Student: The surface this nanobody is modelled to cover is a patch of strands and neighbouring loops on a DNA helicase IV N-terminal domain-containing protein from Cryobacterium.

The target sequence is: MPSTWQPSAWGKVLTRSGNWKLALHGDSVTVTLSGVAIVTAVENFDAVVVTRGVFWSQIRLEVGEWVSRLYGIRSKDAAAFERAFAATLEALQLRQRTAEIDAAAQRASLG

The starting nanobody is: DVQLVESGGGLVQAGGSLRLSCAASGFTNREAPLYWGRQAPGKGREWVSGIIGDGKIIAYASSVKGRFTISRDNAKNTLYLQMNNLKPEDTALYYCAKSRSGGPDFFYNEGDLYWGQGTQVTVSS

Predicted structure:
Amino acid sequence: MPSTWQPSAWGKVLTRSGNWKLALHGDSVTVTLSGVAIVTAVENFDAVVVTRGVFWSQIRLEVGEWVSRLYGIRSKDAAAFERAFAATLEALQLRQRTAEIDAAAQRASLG
Amino acid sequence: DVQLVESGGGLVQAGGSLRLSCAASGFTNREAPLYWGRQAPGKGREWVSGIIGDGKIIAYASSVKGRFTISRDNAKNTLYLQMNNLKPEDTALYYCAKSRSGGPDFFYNEGDLYWGQGTQVTVSS
Repeated sequence: MPSTWQPSAWGKVLTRSGNWKLALHGDSVTVTLSGVAIVTAVENFDAVVVTRGVFWSQIRLEVGEWVSRLYGIRSKDAAAFERAFAATLEALQLRQRTAEIDAAAQRASLG
Repeated sequence: DVQLVESGGGLVQAGGSLRLSCAASGFTNREAPLYWGRQAPGKGREWVSGIIGDGKIIAYASSVKGRFTISRDNAKNTLYLQMNNLKPEDTALYYCAKSRSGGPDFFYNEGDLYWGQGTQVTVSS
């Protein structure tokens, strides 16, 4: 199932985090900030870095020159996002490699 | 030398669809941010959607997410907005825009943009 992540109530207060939401659906990540939904594919990220604190973590997202830092999420929820992202990216890369192999095999059978 | 020319507006019934186009010229950076904005009668300009790079990053105002799709064709230097499930509140002059500064920014100030002339979209109930 697709999952969503957001800061906790206490995380927002103690880390001065705003209201944000992170969603993973299919191969796309959506970051919602201040009424704006920013959408990009998992393969476009240059970095997805979780910096773990005892209770709350930071997620840093980088796509080219765009950088977003998401604060106030519970550390175990941040770990869950990190695992979901990695699994999604790995699955996508496997599908892409399989498609490349199939295309190459088809060219060889025609040639 | 930046030119932005919108087309594709018209009159459509609620629930309908339209596809807007923006022919862009006067810049060569294919990664330059491009935006769609709109201005309803008697209201200020509202940011609608933006796209950066080859489409790696796309952003929507929450009011249009799921109904509108932004895209660009870098070979034709053309920006598109596919608008589905249109509502009367979508009635506005729609224009495309480019940042004067060129940086990746989805939260723009109106004074920092090059603007097109706009294309009228009217959604009847």

How should I read the comparisons?

Tutor: Every structure and binding effect here is computed, not measured. Each mutant is compared with the parent, meaning the best design so far. Numbering runs sequentially along each chain, with no antibody scheme.

Student: The start has no reliable pose, so its G53, in CDR2, has no contacts to describe. Suppose I claim G53M makes a better binder. Agree or disagree?

Tutor: Agree, it is predicted to bind better, and it becomes the parent. M53 grazes the target's V63 and G64. A side chain here may help settle the loop, though the contact is light.

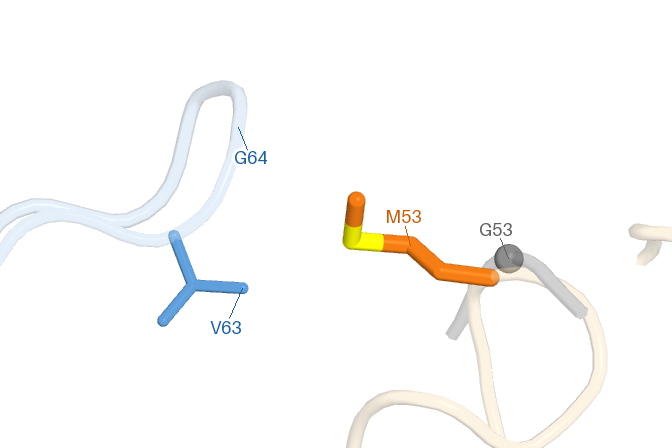
G53M beside target V63 and G64, with the old residue gray, the new one orange and target residues blue. Throughout, dashed lines are the polar contacts of just the one model drawn; the text counts only contacts that most of the models share.

Student: K56 in CDR2 hydrogen-bonds through its backbone to target T40 and N44, and rests against N44. Briefly, K56E and binding?

Tutor: Predicted to impair it severely. No dependable pose remains, so the cause is uncertain, but lysine's long chain or positive charge may matter.

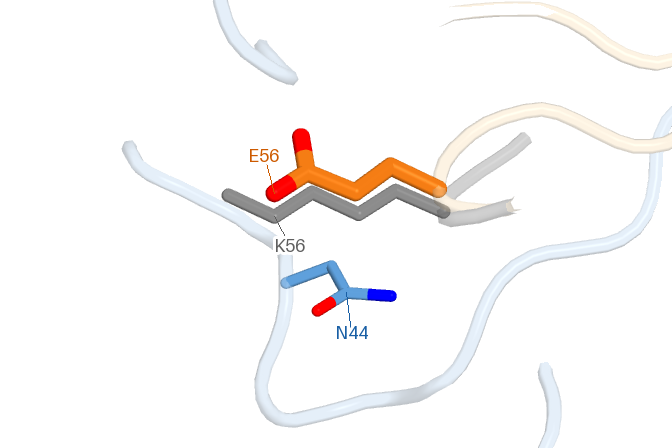
K56E laid onto the parent's pose, with target N44.

Student: A59, also in CDR2, sits against target I38. What's A59N likely to do to binding?

Tutor: Likely diminish it greatly. The mutant has no convincing modelled pose. A larger, polar side chain probably fits poorly beside the hydrophobic I38.

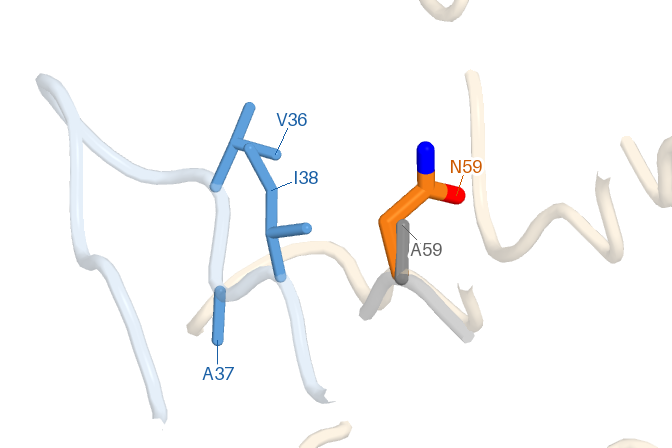
A59N with target V36, A37 and I38.

Student: I57 in CDR2 packs against target V63 and W66. Does I57Q improve binding, or is it a liability?

Tutor: It's predicted to be a serious liability. The pose becomes uncertain, plausibly because a polar amide is a poor partner for those two hydrophobic residues.

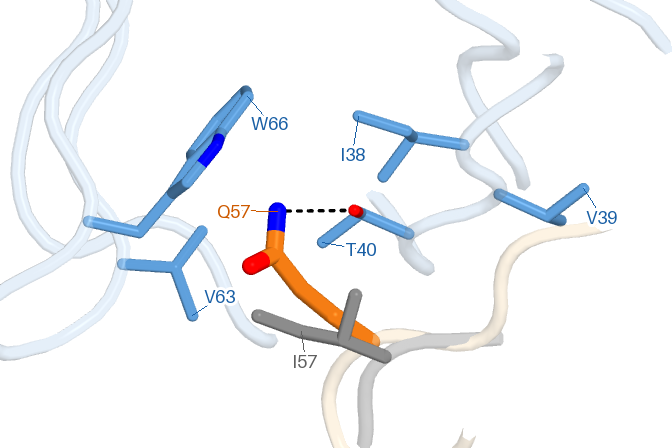
I57Q with target I38, V39, T40, V63 and W66.

Student: Should I57F, facing the same V63 and W66, go into the affinity-maturation round?

Tutor: No; it is expected to undermine binding badly. Again there is no reliable pose. Hydrophobicity alone seems insufficient, and the ring may be too bulky.

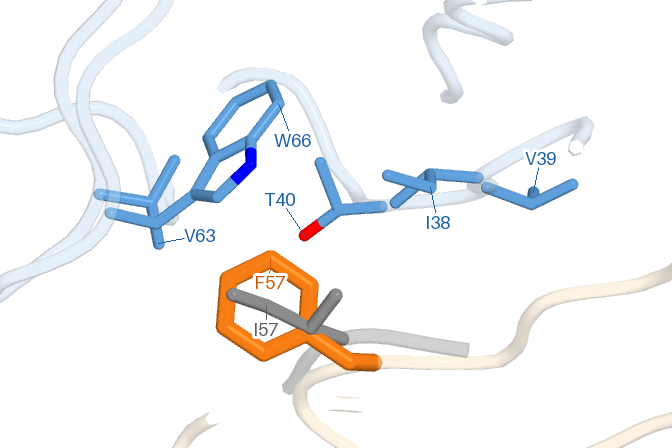
I57F with target I38, V39, T40, V63 and W66.

Student: The binder's neighbouring I58 makes a backbone-to-backbone hydrogen bond with target V39. I claim I58W binds better than the parent. Agree or disagree?

Tutor: Disagree; they are predicted to be about equal, so the parent stays. The bond persists, as a main-chain bond can with many side chains, and binder I57 gains contact with target I38 without evident benefit.

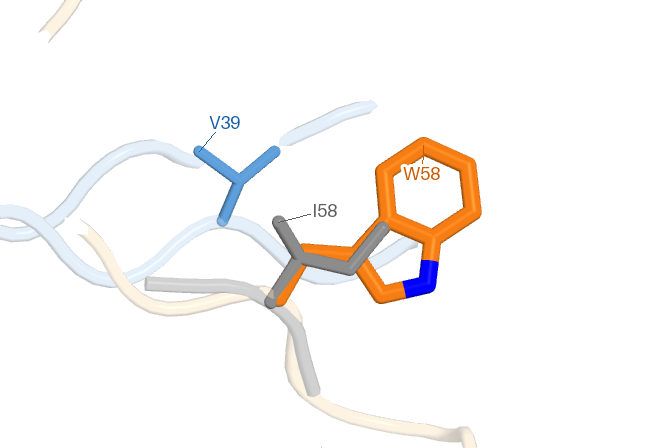
I58W with target V39.

Student: And briefly, I58L, at that same bond to V39?

Tutor: It improves predicted binding and joins G53M in the parent. L58 makes the same backbone bond, so the contacts don't explain the gain.

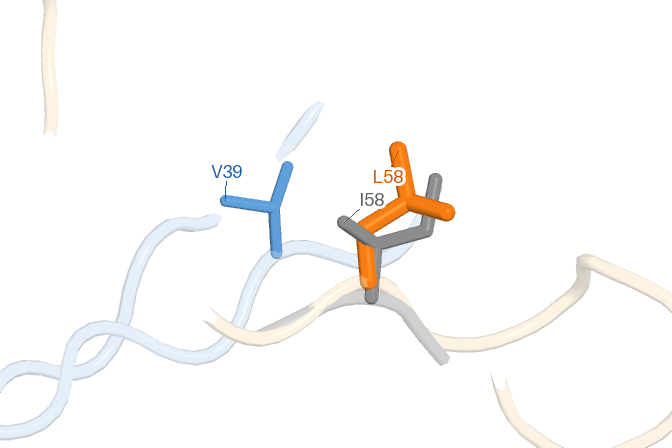
I58L with target V39.

Student: Binder A59 now lightly touches target A37 and I38, while F107 in CDR3 grazes target V36. What are A59G and F107M together likely to do?

Tutor: Likely weaken binding sharply, with no trustworthy pose predicted. Glycine may loosen the backbone, or the lost ring may have supported CDR3, but neither mutation can be singled out.

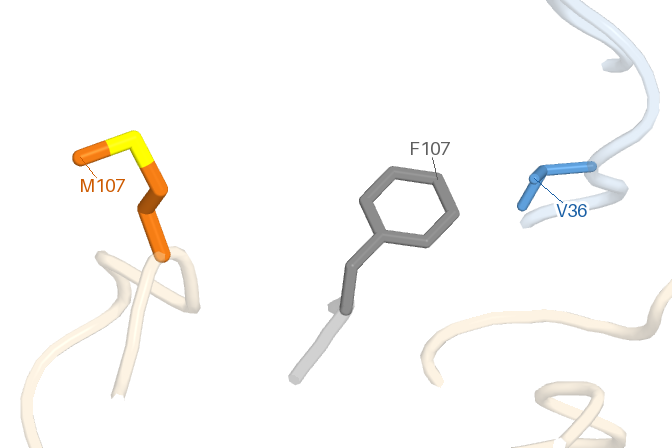
F107M laid onto the parent's pose, with target V36.

Student: P104 in CDR3 just reaches E65, in a target loop. Is P104G an improvement or a liability?

Tutor: Neither; it's computed to be neutral, and proline stays. G104 has no consistent target contact, which suggests that the light touch contributes little.

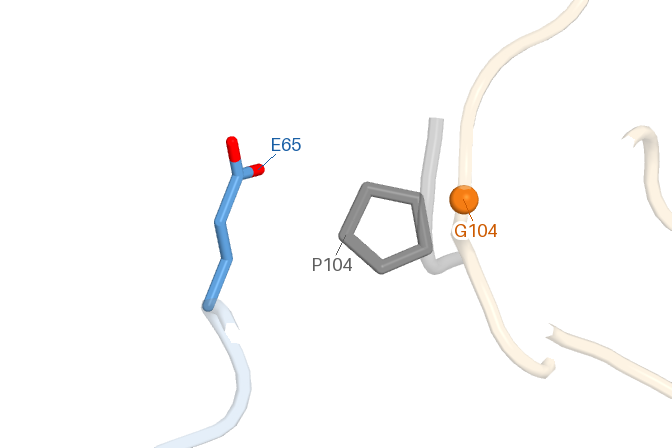
P104G with target E65.

Student: Binder K56 still has its backbone bonds to T40 and N44, and leans on N44. Should K56Q go forward?

Tutor: No; predicted binding is far worse, and the pose is unresolved. Since neutral glutamine fares poorly too, glutamate's negative charge can't be the whole explanation. Losing lysine itself seems costly.

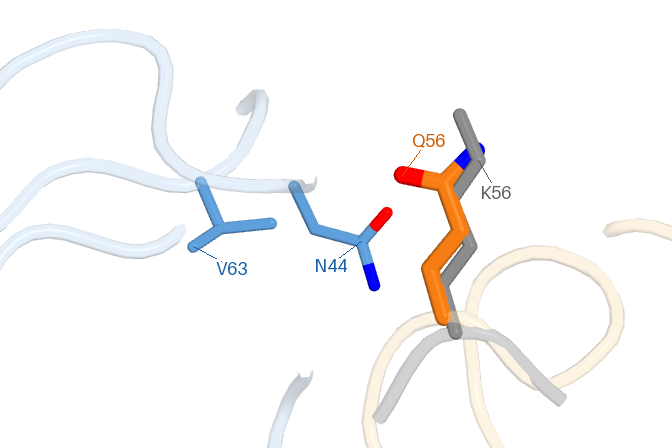
K56Q with target N44 and V63.

Student: In this parent, I57 rests on target V63. My claim is that I57W binds better. Agree?

Tutor: Disagree; it is modelled to bind far worse, with no settled pose. As with phenylalanine, an aromatic ring probably doesn't fit.

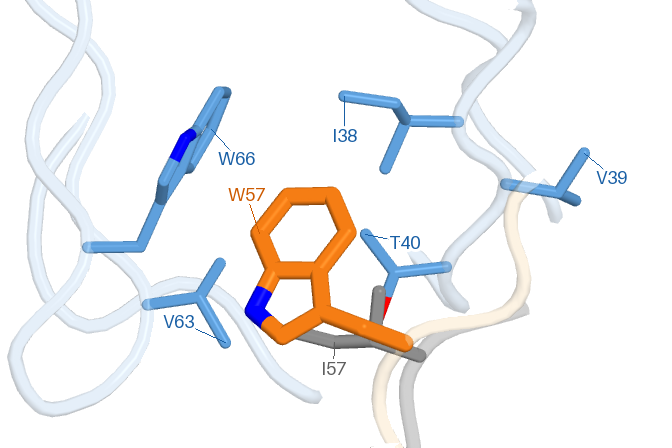
I57W with target I38, V39, T40, V63 and W66.

Student: D54 in CDR2 has no lasting target contact, and I57 still meets V63. Briefly, D54N with I57L?

Tutor: The pair improves predicted binding, and both enter the parent. N54 makes no lasting contact either, while L57 nestles against target I38, T40, V63 and W66. Leucine's shape may fit this patch better, but removing the charge at 54 could also contribute.

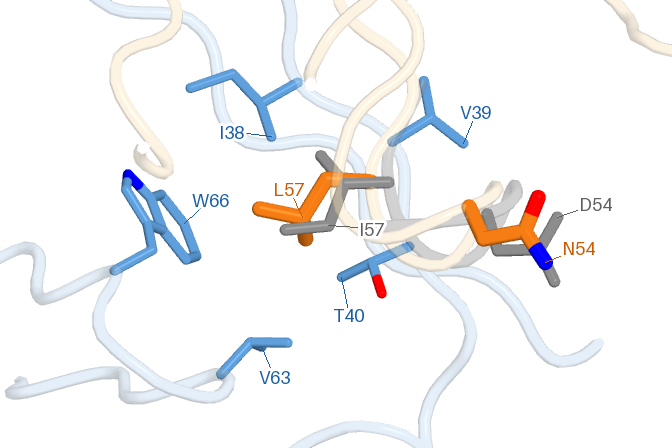
I57L and D54N with target I38, V39, T40, V63 and W66.

Student: Binder P104 now lies against target E65. What's P104D likely to do?

Tutor: Likely nothing; predicted binding is about the same, so the parent stays. D104 puts a negative charge near the negative E65. Exposure to water might soften that repulsion.

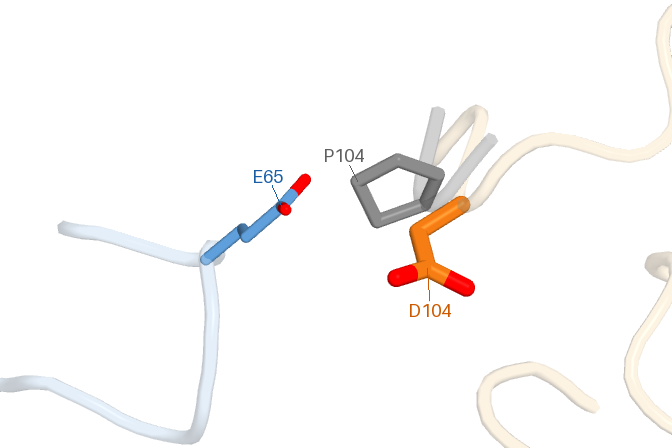
P104D with target E65.

Student: F106 in CDR3 presses on target I38 and W66. Does F106V improve binding, or is it a liability?

Tutor: It improves computed binding and is carried forward. V106 keeps the I38 contact and gives up W66. A compact side chain may be easier to accommodate, though the contacts alone don't establish why.

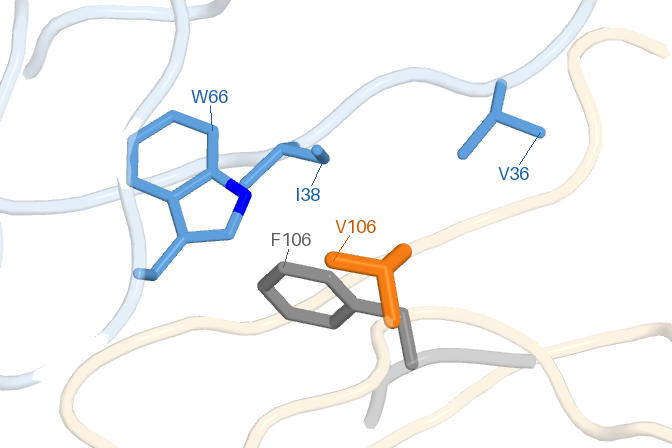
F106V with target V36, I38 and W66.

Student: Binder A59 brushes target V36, A37 and I38, and V106 sits on I38. Should A59Y with V106Y go into affinity maturation?

Tutor: No; the pair is predicted to undermine binding. Y59 packs against V36 and Y106 against I38 and W66, but the binder's framework W47 loses its contact with V36. Added bulk may crowd the interface, though the two effects can't be separated.

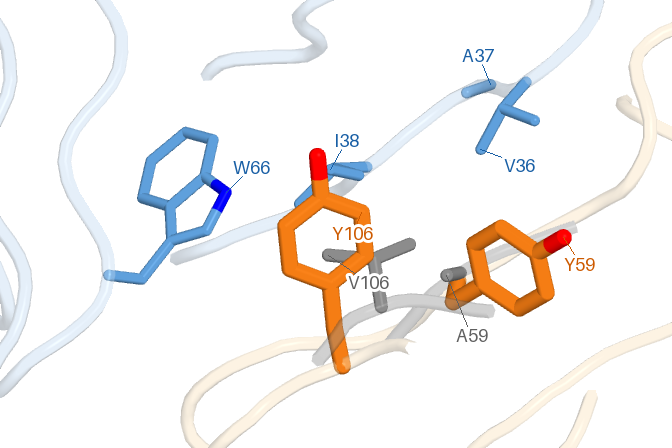
A59Y and V106Y with target V36, A37, I38 and W66.

Student: The parent keeps V106 against target I38, then. I claim V106I binds better. Agree or disagree?

Tutor: Disagree; predicted binding is about equal, and valine stays. I106 reaches both I38 and W66, so touching W66 from here seems neither necessary nor harmful in itself.

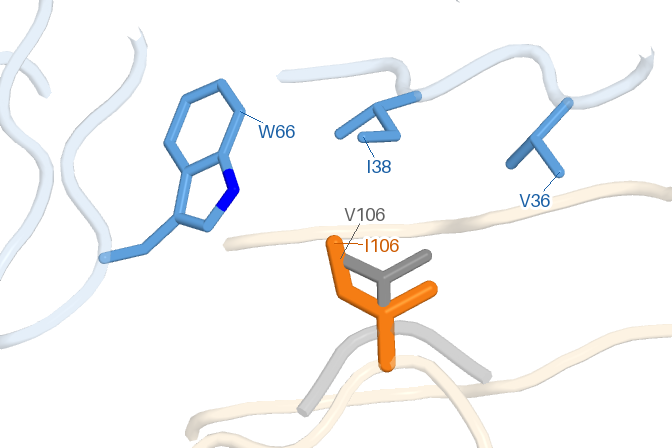
V106I with target V36, I38 and W66.

Student: Which design comes out best overall?

Tutor: The one carrying G53M, D54N, I57L, I58L and F106V. It is predicted to bind far better than the start, with a confidently modelled interface.

Its sequence is: DVQLVESGGGLVQAGGSLRLSCAASGFTNREAPLYWGRQAPGKGREWVSGIIMNGKLLAYASSVKGRFTISRDNAKNTLYLQMNNLKPEDTALYYCAKSRSGGPDVFYNEGDLYWGQGTQVTVSS

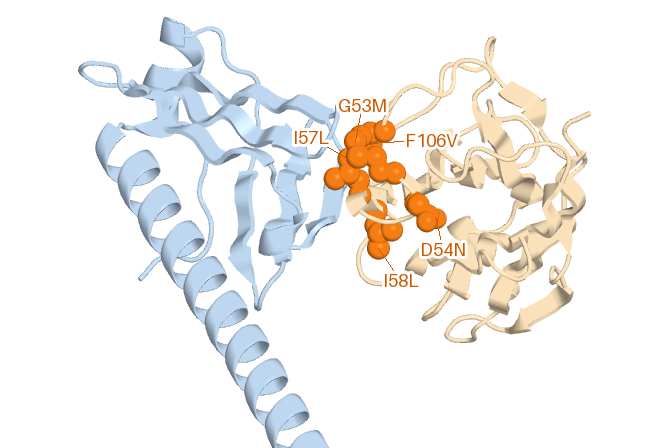
The whole final complex, with the target pale blue, the binder pale orange and side chains that differ from the start as orange spheres.

Student: So what does this target want from a binder?

Tutor: The predictions favor backbone pairing alongside closely fitted hydrophobic packing. Binder L58, Y60 and S62 pair with the backbone of target V39, A37 and G35 respectively, while framework W47 and K65 rest on target V36 and A37.

In CDR2, they favor methionine at 53, which ends up covering target V63 through W66, and lysine at 56, beside T40, N44 and V63. Position 57 suits a medium aliphatic side chain against I38, T40, V63 and W66, with leucine at 58 and a small alanine at 59. In CDR3, valine or isoleucine at 106 suits target I38, while 104 tolerates glycine or aspartate in place of proline.

They disfavor glutamate or glutamine at 56, glutamine or aromatic rings at 57, and asparagine at 59. The pairs A59G with F107M and A59Y with V106Y are also predicted losses, although the cost of each individual mutation is unknown.